# Side-chain replacements in a minibinder against a bacterial DUF493 protein

The site on this bacterial DUF493 domain-containing protein poses a mixed chemical problem. Its strands expose hydrophobic side chains among polar and charged ones, with loops and helical segments alongside. A binder has to cover the nonpolar surface while compensating polar groups for the water they lose.

Target sequence: MSAEPRKPVIEYPCQWVYKVIGPDEAALREAVTQVVQDLPHTVALSNTSATGRYCCLNVELTVVDEEVRTSLYELLKNHPAVRIVL

Starting minibinder, 91 residues: SEATVELIDLIVTRMEQLIVINGYDELKALVAELRKRQRQLAKAARAGDKKATRKGARNFKRANHKIVKSGYLDIDEKQLNDIVDEVVRSN

Predicted complex (target, then binder):
């Protein structure tokens, strides 16, 4: 169908936000440190679940190309502390 | 469990925020539908209604699949489906 949505074109370098969700804030912060390493970034606690069993960190940084953006996503997704990344 | 229901609420909230951050107006209707299905799933699960919970899970997964297929967001569909299935199993 000609009306299917097209994947958006991302122009690099750009500011990107990962939303990293898991049950243990300290472990999530350590996971972000391990994945992002010395790339300049900010990390902020965004929301927690109503019972406090899950929290979300906003991880924001400049990604220089699609390889960096997708590599960081995959590393976060596969880290044991991370329940899900968006 | 209730923790898992709340996790799904949190995930949808983060998706709503991402479409605003990135200006993905094209996804607004799809994400609104996902939120509707999340609320129906949460209501069914909290009521202990096993049949409605299974239906809600299917509807949520279908709504999410359309978002995944759009390619706008990086979402691990299997991972999210597994989380939704936890709600069904705990009910």
């Amino acid at each position: 169908m000609s009306a299917e949505p097209r994947k958006p074109v991302i122009e690099y370098p750009c500011q990107w936000v990962y939303k990293v969700i898991g049950p243990d804030e300290a472990a999530l912060r350590e996971a972000v440190t391990q994945v992002v390493q010395d790339l300049p970034h900010t990390v902020a606690l965004s929301n927690t679940s109503a019972t406090g069993r899950y929290c979300c960190l906003n991880v924001e940084l400049t990604v220089v190309d699609e390889e960096v953006r997708t590599s960081l996503y995959e590393l976060l997704k596969n880290h044991p502390a991370v329940r899900i990344v968006l | 469990s209730e923790a898992t229901v709340e996790l799904i609420d949190l995930i949808v909230t983060r998706m709503e925020q991402l479409i605003v951050i990135n200006g993905y107006d094209e996804l607004k209707a799809l994400v609104a539908e996902l939120r509707k299905r999340q609320r129906q799933l949460a209501k069914a699960a909290r009521a202990g209604d096993k049949k409605a919970t299974r239906k809600g899970a299917r509807n949520f997964k279908r709504a999410n699949h359309k978002i995944v297929k759009s390619g706008y967001l990086d979402i691990d569909e299997k991972q999210l489906n597994d989380i939704v299935d936890e709600v069904v199993r705990s009910n």

All structures, and all judgments of stronger, weaker or unchanged binding, are computed rather than measured. Each mutant is made from the template, the best design so far, and compared with it. Target residues are labelled as such; all others belong to the binder.

## 1. Y24R/E86R

With Y24R/E86R, affinity for the target is predicted to fall sharply. Loop residue Y24 rests against target P8, whereas R24 finds no stable partner. In helix 4, the salt bridge from E86 to target R83 gives way to neighbouring positive charges. Repulsion plausibly contributes, but the two replacements are not tested separately.

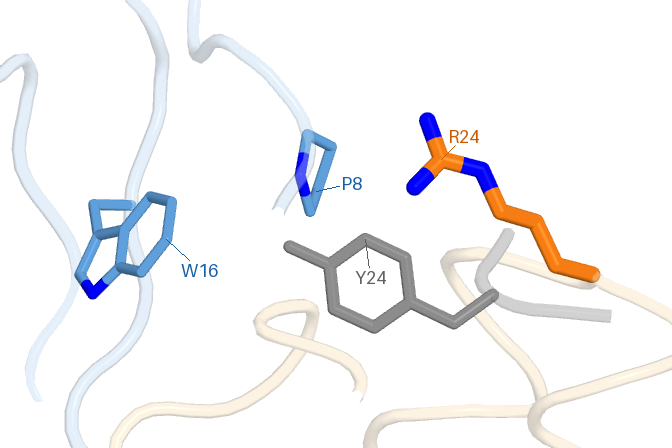
Y24R near target P8 and W16, with the old side chain in gray, the new one in orange and target residues in blue. Throughout, dashed lines are the polar contacts of just the one model drawn; a bond that most other predictions lack is treated as absent in the text.

## 2. Y72R

With Y72R, the modelled binder grips the target far less well. Both side chains reach target P8 from this loop position, so the contacts do not explain the loss. An aromatic ring may suit the proline surface better than a flexible, charged chain.

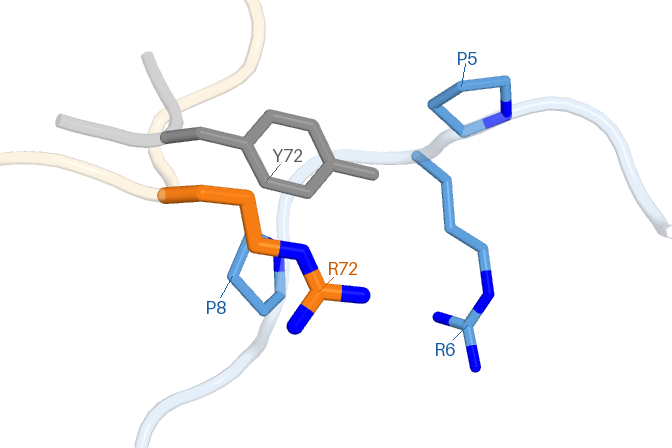
Y72R with target P5, R6 and P8.

## 3. G71Y/Q79Y

G71Y/Q79Y is a large predicted regression from the template. Originally, loop residue G71 grazes target K7 and P8, while Q79 in helix 4 hydrogen-bonds to the backbone of target R83 and lies against target I84. The mutant cannot be placed reliably on the target, so its contacts are unknown and neither tyrosine can be singled out.

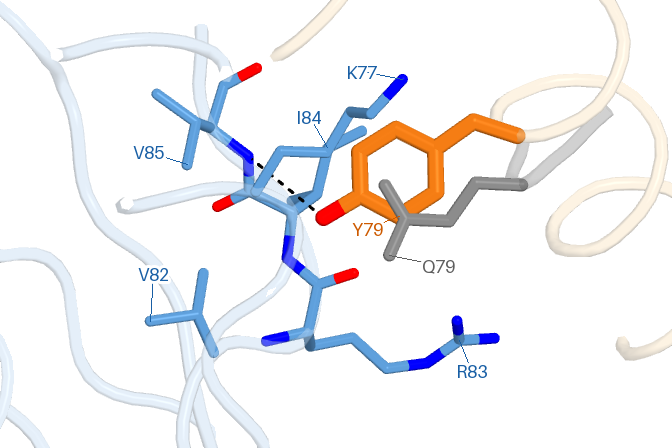
Q79Y with target K77, V82, R83, I84 and V85.

## 4. Q79R

Q79R is expected to increase affinity. Arginine keeps the contact with target I84 and the hydrogen bond to the backbone of target R83. It also bonds to the backbones of target K77 and V82 and lies against that lysine. Its length and donor-rich guanidinium group probably let it reach carbonyl oxygens that glutamine cannot. This mutant becomes the template.

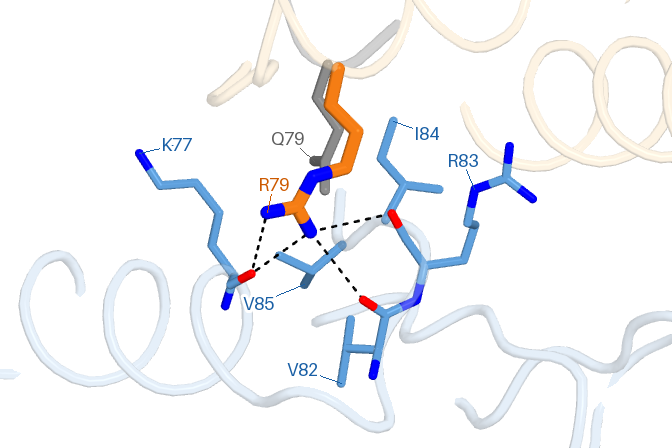
Q79R with target K77, V82, R83, I84 and V85.

## 5. N22V

With N22V, the predicted grip is much weaker. N22 in helix 1 only brushes target W16, and valine makes no lasting contact. Y72 also loses touch with target R6, and R79 no longer lies against target K77. A β-branched side chain that cannot hydrogen-bond may disturb this end of the helix.

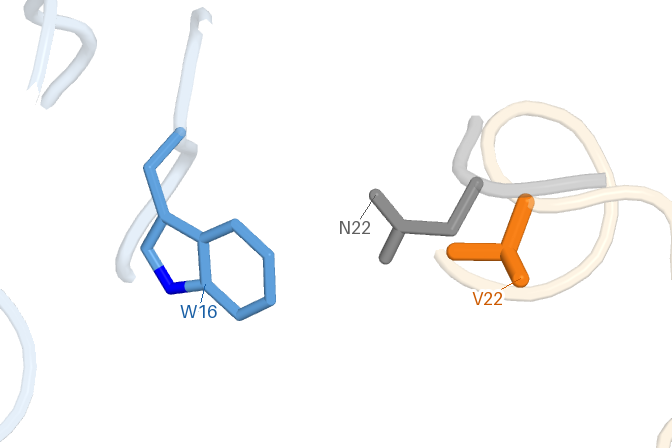
N22V beside target W16.

## 6. Y72V

Y72V is computed to be a large step back from the template. Tyrosine covers target R6 and P8, whereas valine meets target K7 and P8, and R79 stops resting against target K77. Since arginine also fares badly here, the broad tyrosine ring seems to supply something that mere contact with the proline does not.

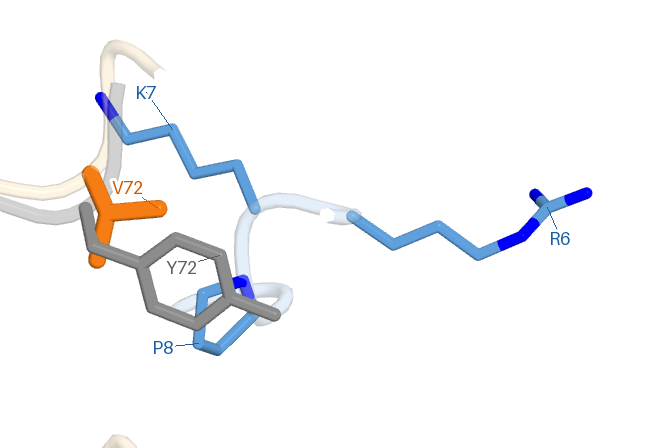
Y72V with target R6, K7 and P8.

## 7. I83L

Affinity is predicted to decrease with I83L. This helix 4 side chain shifts its contact from target R83 to target I84, and the salt bridge between E86 and target R83 disappears. Leucine matches isoleucine in size and is similarly hydrophobic, so the position of the branch probably matters.

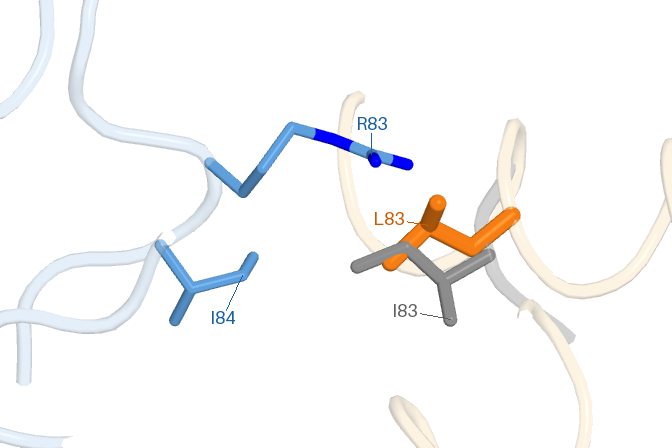
I83L with target R83 and I84.

## 8. M15D/E26W

With M15D/E26W, the binder is expected to hold the target far more weakly. In helix 2, E26 skims target R6, while W26 settles against target K7 and P8. Position 15 in helix 1 stays marginally in touch with target L86, and neighbouring R14 loses contacts with target S46 and C56. Aspartate may destabilize the helix or sit poorly near a nonpolar surface, though tryptophan could also be responsible.

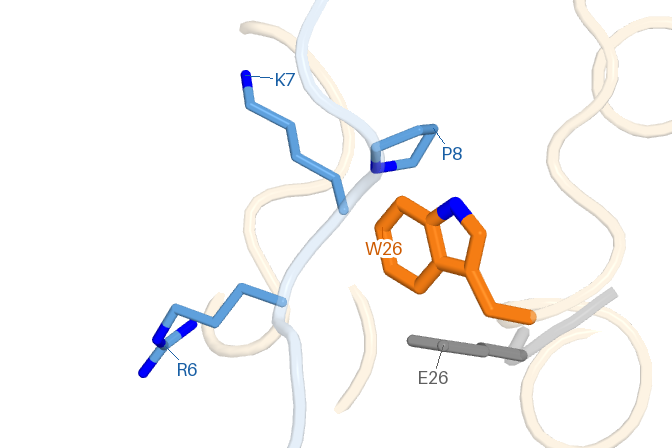
E26W with target R6, K7 and P8.

## 9. R14E/N22R

R14E/N22R is a large predicted improvement on the template. Both positions lie in helix 1. R14 holds a positive charge near target K19, whereas E14 forms a salt bridge with it, keeps the hydrogen bond to target S46, bonds to target N47 and touches target I21. Where N22 only brushes target W16, R22 lies against it and hydrogen-bonds to the backbone of target V17.

Relief of repulsion and a new backbone anchor are both plausible causes, and their shares are unresolved. Both replacements join Q79R in the template.

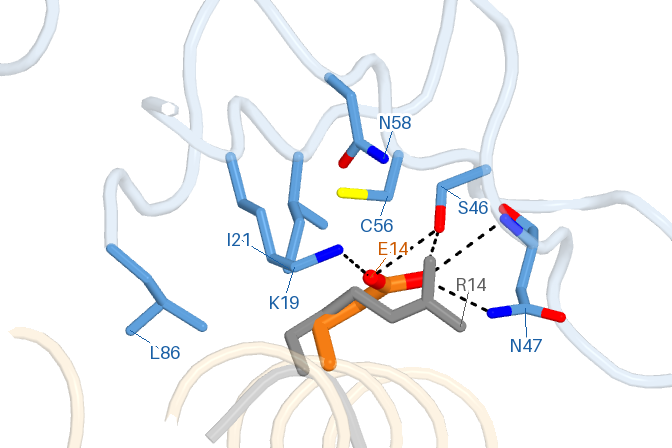
R14E with target K19, I21, S46, N47 and C56.

## 10. E6L/E86D

Predicted affinity stays about the same with E6L/E86D, and the template is kept. In helix 1, leucine preserves the contacts of E6 with target A50 and T51 but cannot hydrogen-bond to the threonine. The shorter D86 loses the salt bridge to target R83. These polar interactions appear dispensable.

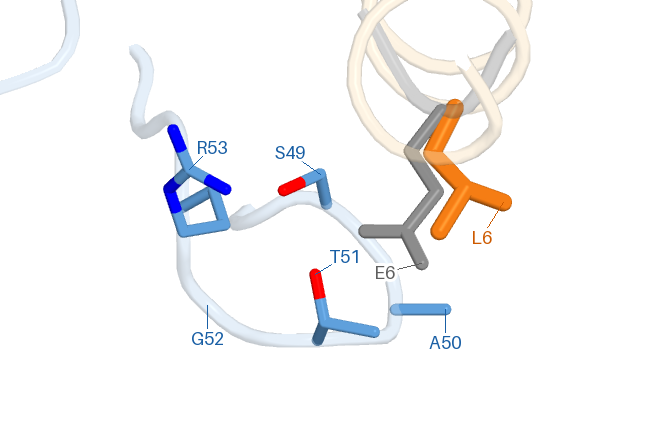
E6L beside the target loop from S49 to R53.

## 11. D76S

With D76S, the modelled grip is about the same. Loop residue D76 leans on target K77, whereas S76 makes a backbone hydrogen bond to target Y73. R79 and I83 both lose contact with target I84, so gains and losses may cancel. The template retains D76.

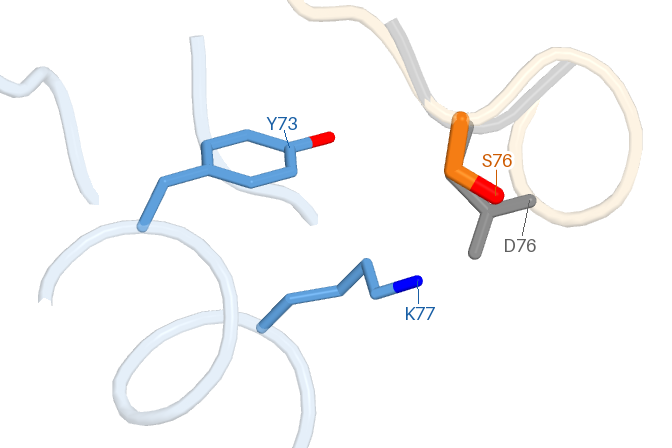
D76S with target Y73 and K77.

## 12. E14W

E14W is a large computed regression. Tryptophan spreads over target K19, V20, I21, C56 and L86 and still hydrogen-bonds to target N47, but gives up the salt bridge and the bond to target S46. L10 also loses target Y54 and C55, and M15 loses target L86. The bulky ring probably shifts how helix 1 sits on the strands.

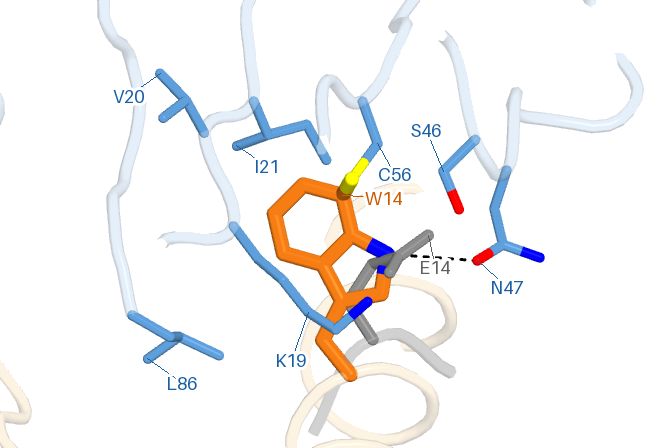
E14W with target K19, V20, I21, N47, C56 and L86.

## 13. Y24L/G71W

Affinity is expected to stay put with Y24L/G71W. Leucine gives up the contact of Y24 with target P8, while W71 rests on target K7, which glycine only grazes. Y72 loses its interactions with target R6, and L80 takes over from I83 against target I84. The two loop replacements may each be neutral or may offset one another; neither is carried forward.

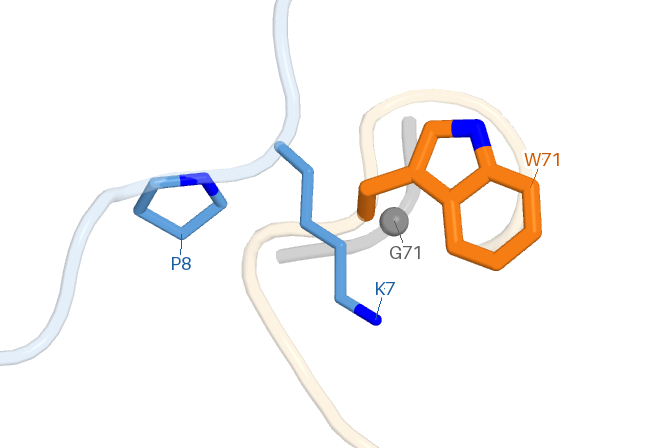
G71W with target K7 and P8.

## 14. Q17N

With Q17N, the binder is predicted to grip about as well as before. Q17 in helix 1 hydrogen-bonds to target S46 and N47, which the shorter asparagine scarcely reaches, and E14 loses its bond to the backbone of target N47. These bonds may offer little advantage over bonds to water. Q17 stays.

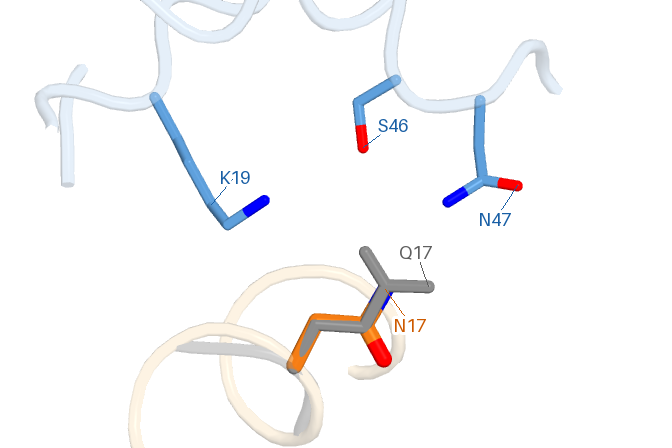
Q17N with target K19, S46 and N47.

## 15. E6M/I75V

E6M/I75V brings no appreciable predicted change and is not adopted. Like leucine, M6 keeps the contacts with target A50 and T51 without the hydrogen bonds of glutamate. Loop position 75 remains at the fringe of target Y73 and L86 with either side chain.

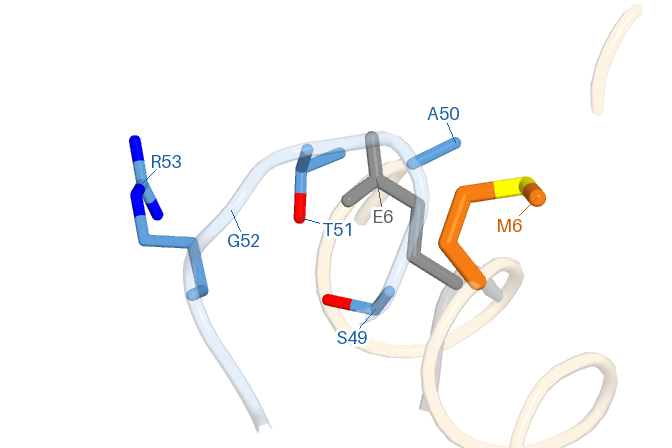
E6M beside the target loop from S49 to R53.

## 16. E14Q/D76E

Computed affinity holds roughly steady with E14Q/D76E, leaving the template unchanged. Q14 exchanges the salt bridge to target K19 for a hydrogen bond and still bonds to target S46 and N47. E76 meets target K77 as aspartate does. A negative charge at position 14 therefore seems unnecessary, unless E76 compensates for its loss.

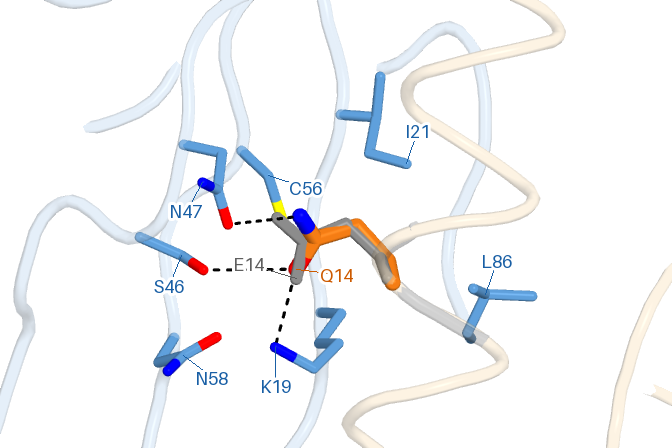
E14Q with target K19, I21, S46, N47 and C56.

## 17. I75V

With I75V alone, the predicted grip is essentially unchanged. Valine, like isoleucine, only skims target Y73 and L86, so removing a carbon probably costs little. D76 gains a salt bridge to target K77 without evident benefit. The template keeps I75.

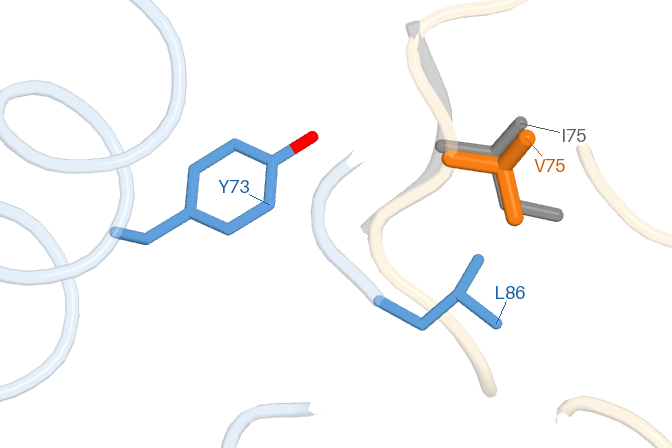
I75V with target Y73 and L86.

## 18. E6H

E6H is modelled as about level with the template and is not retained. Histidine lies against target A50 and T51 but lacks the hydrogen bonds of glutamate. Together with the leucine and methionine mutants, this suggests that the target loop accepts varied side chains that cover it.

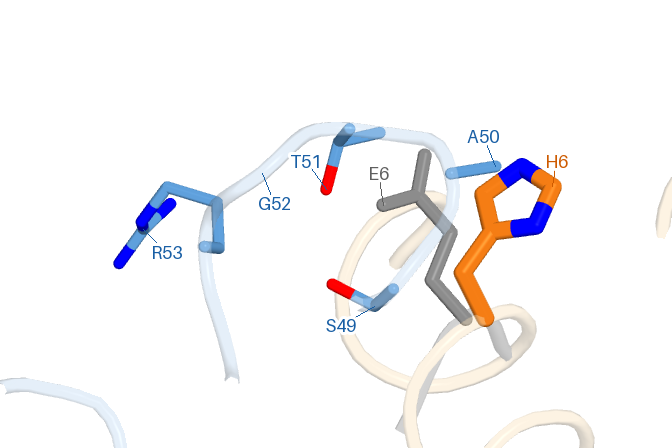
E6H beside the target loop from S49 to R53.

## 19. E14S

Affinity is predicted to remain similar with E14S. Serine touches target K19 but loses the salt bridge, the hydrogen bonds to target S46 and N47, and the contacts with target I21 and C56. L10 now reaches target C56 and Q17 meets target K19, perhaps compensating. Avoiding bulk and positive charge seems to matter more here than any particular bond. E14 stays.

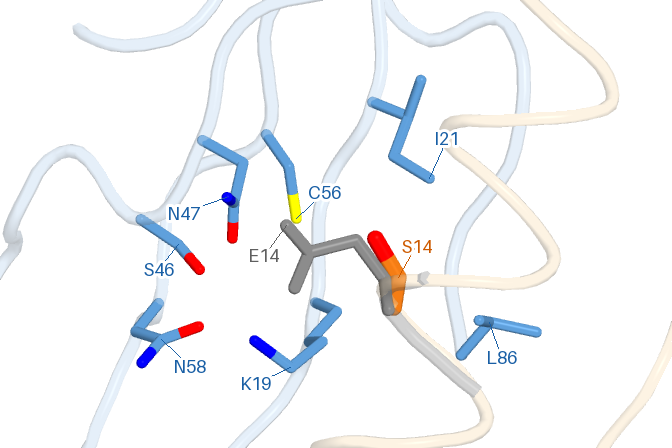
E14S with target K19, I21, S46, N47 and C56.

## What the target wants from a binder

The best design carries R14E/N22R/Q79R. It is predicted to bind far better than the starting design, and its interface is modelled with confidence.

Final sequence: SEATVELIDLIVTEMEQLIVIRGYDELKALVAELRKRQRQLAKAARAGDKKATRKGARNFKRANHKIVKSGYLDIDEKRLNDIVDEVVRSN

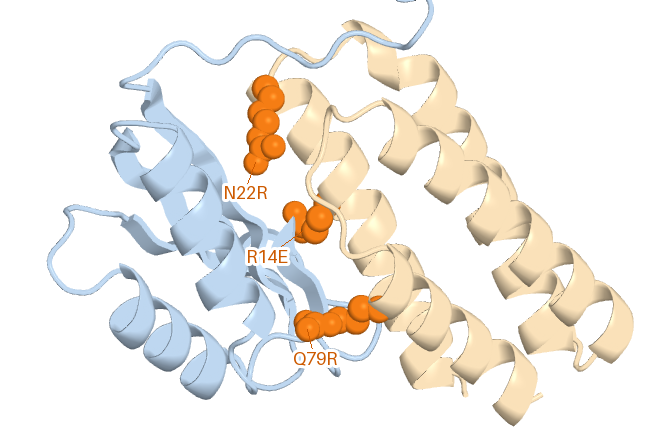
The final complex, with the target in pale blue, the binder in pale orange and the side chains that differ from the start as orange spheres.

The predictions favor a binder that lays helix 1 across the target strands and hydrogen-bonds to exposed backbone. Arginine at position 79, reaching the backbones of target K77, V82 and R83, is the only gain traced to a single replacement. Arginine at 22, against target W16 and the backbone of target V17, is favored in combination with glutamate at 14, beside target K19. Glutamine or serine appears to serve about as well at 14.

The predictions also favor keeping tyrosine at 72 against target P8 and isoleucine at 83 against target R83. L7, L10, I11 and L18 supply nonpolar contacts along helix 1, although no mutant tests them. Positions 6, 17, 75 and 76 tolerate the replacements tried.

Disfavored choices are tryptophan at 14, valine at 22, arginine or valine at 72, and leucine at 83, along with the pairs Y24R/E86R, G71Y/Q79Y and M15D/E26W. Paired mutants further suggest avoiding arginine at 14 or 86, where it faces target K19 or R83. On this basic surface, added positive charge appears to help predicted binding where it can reach backbone oxygens.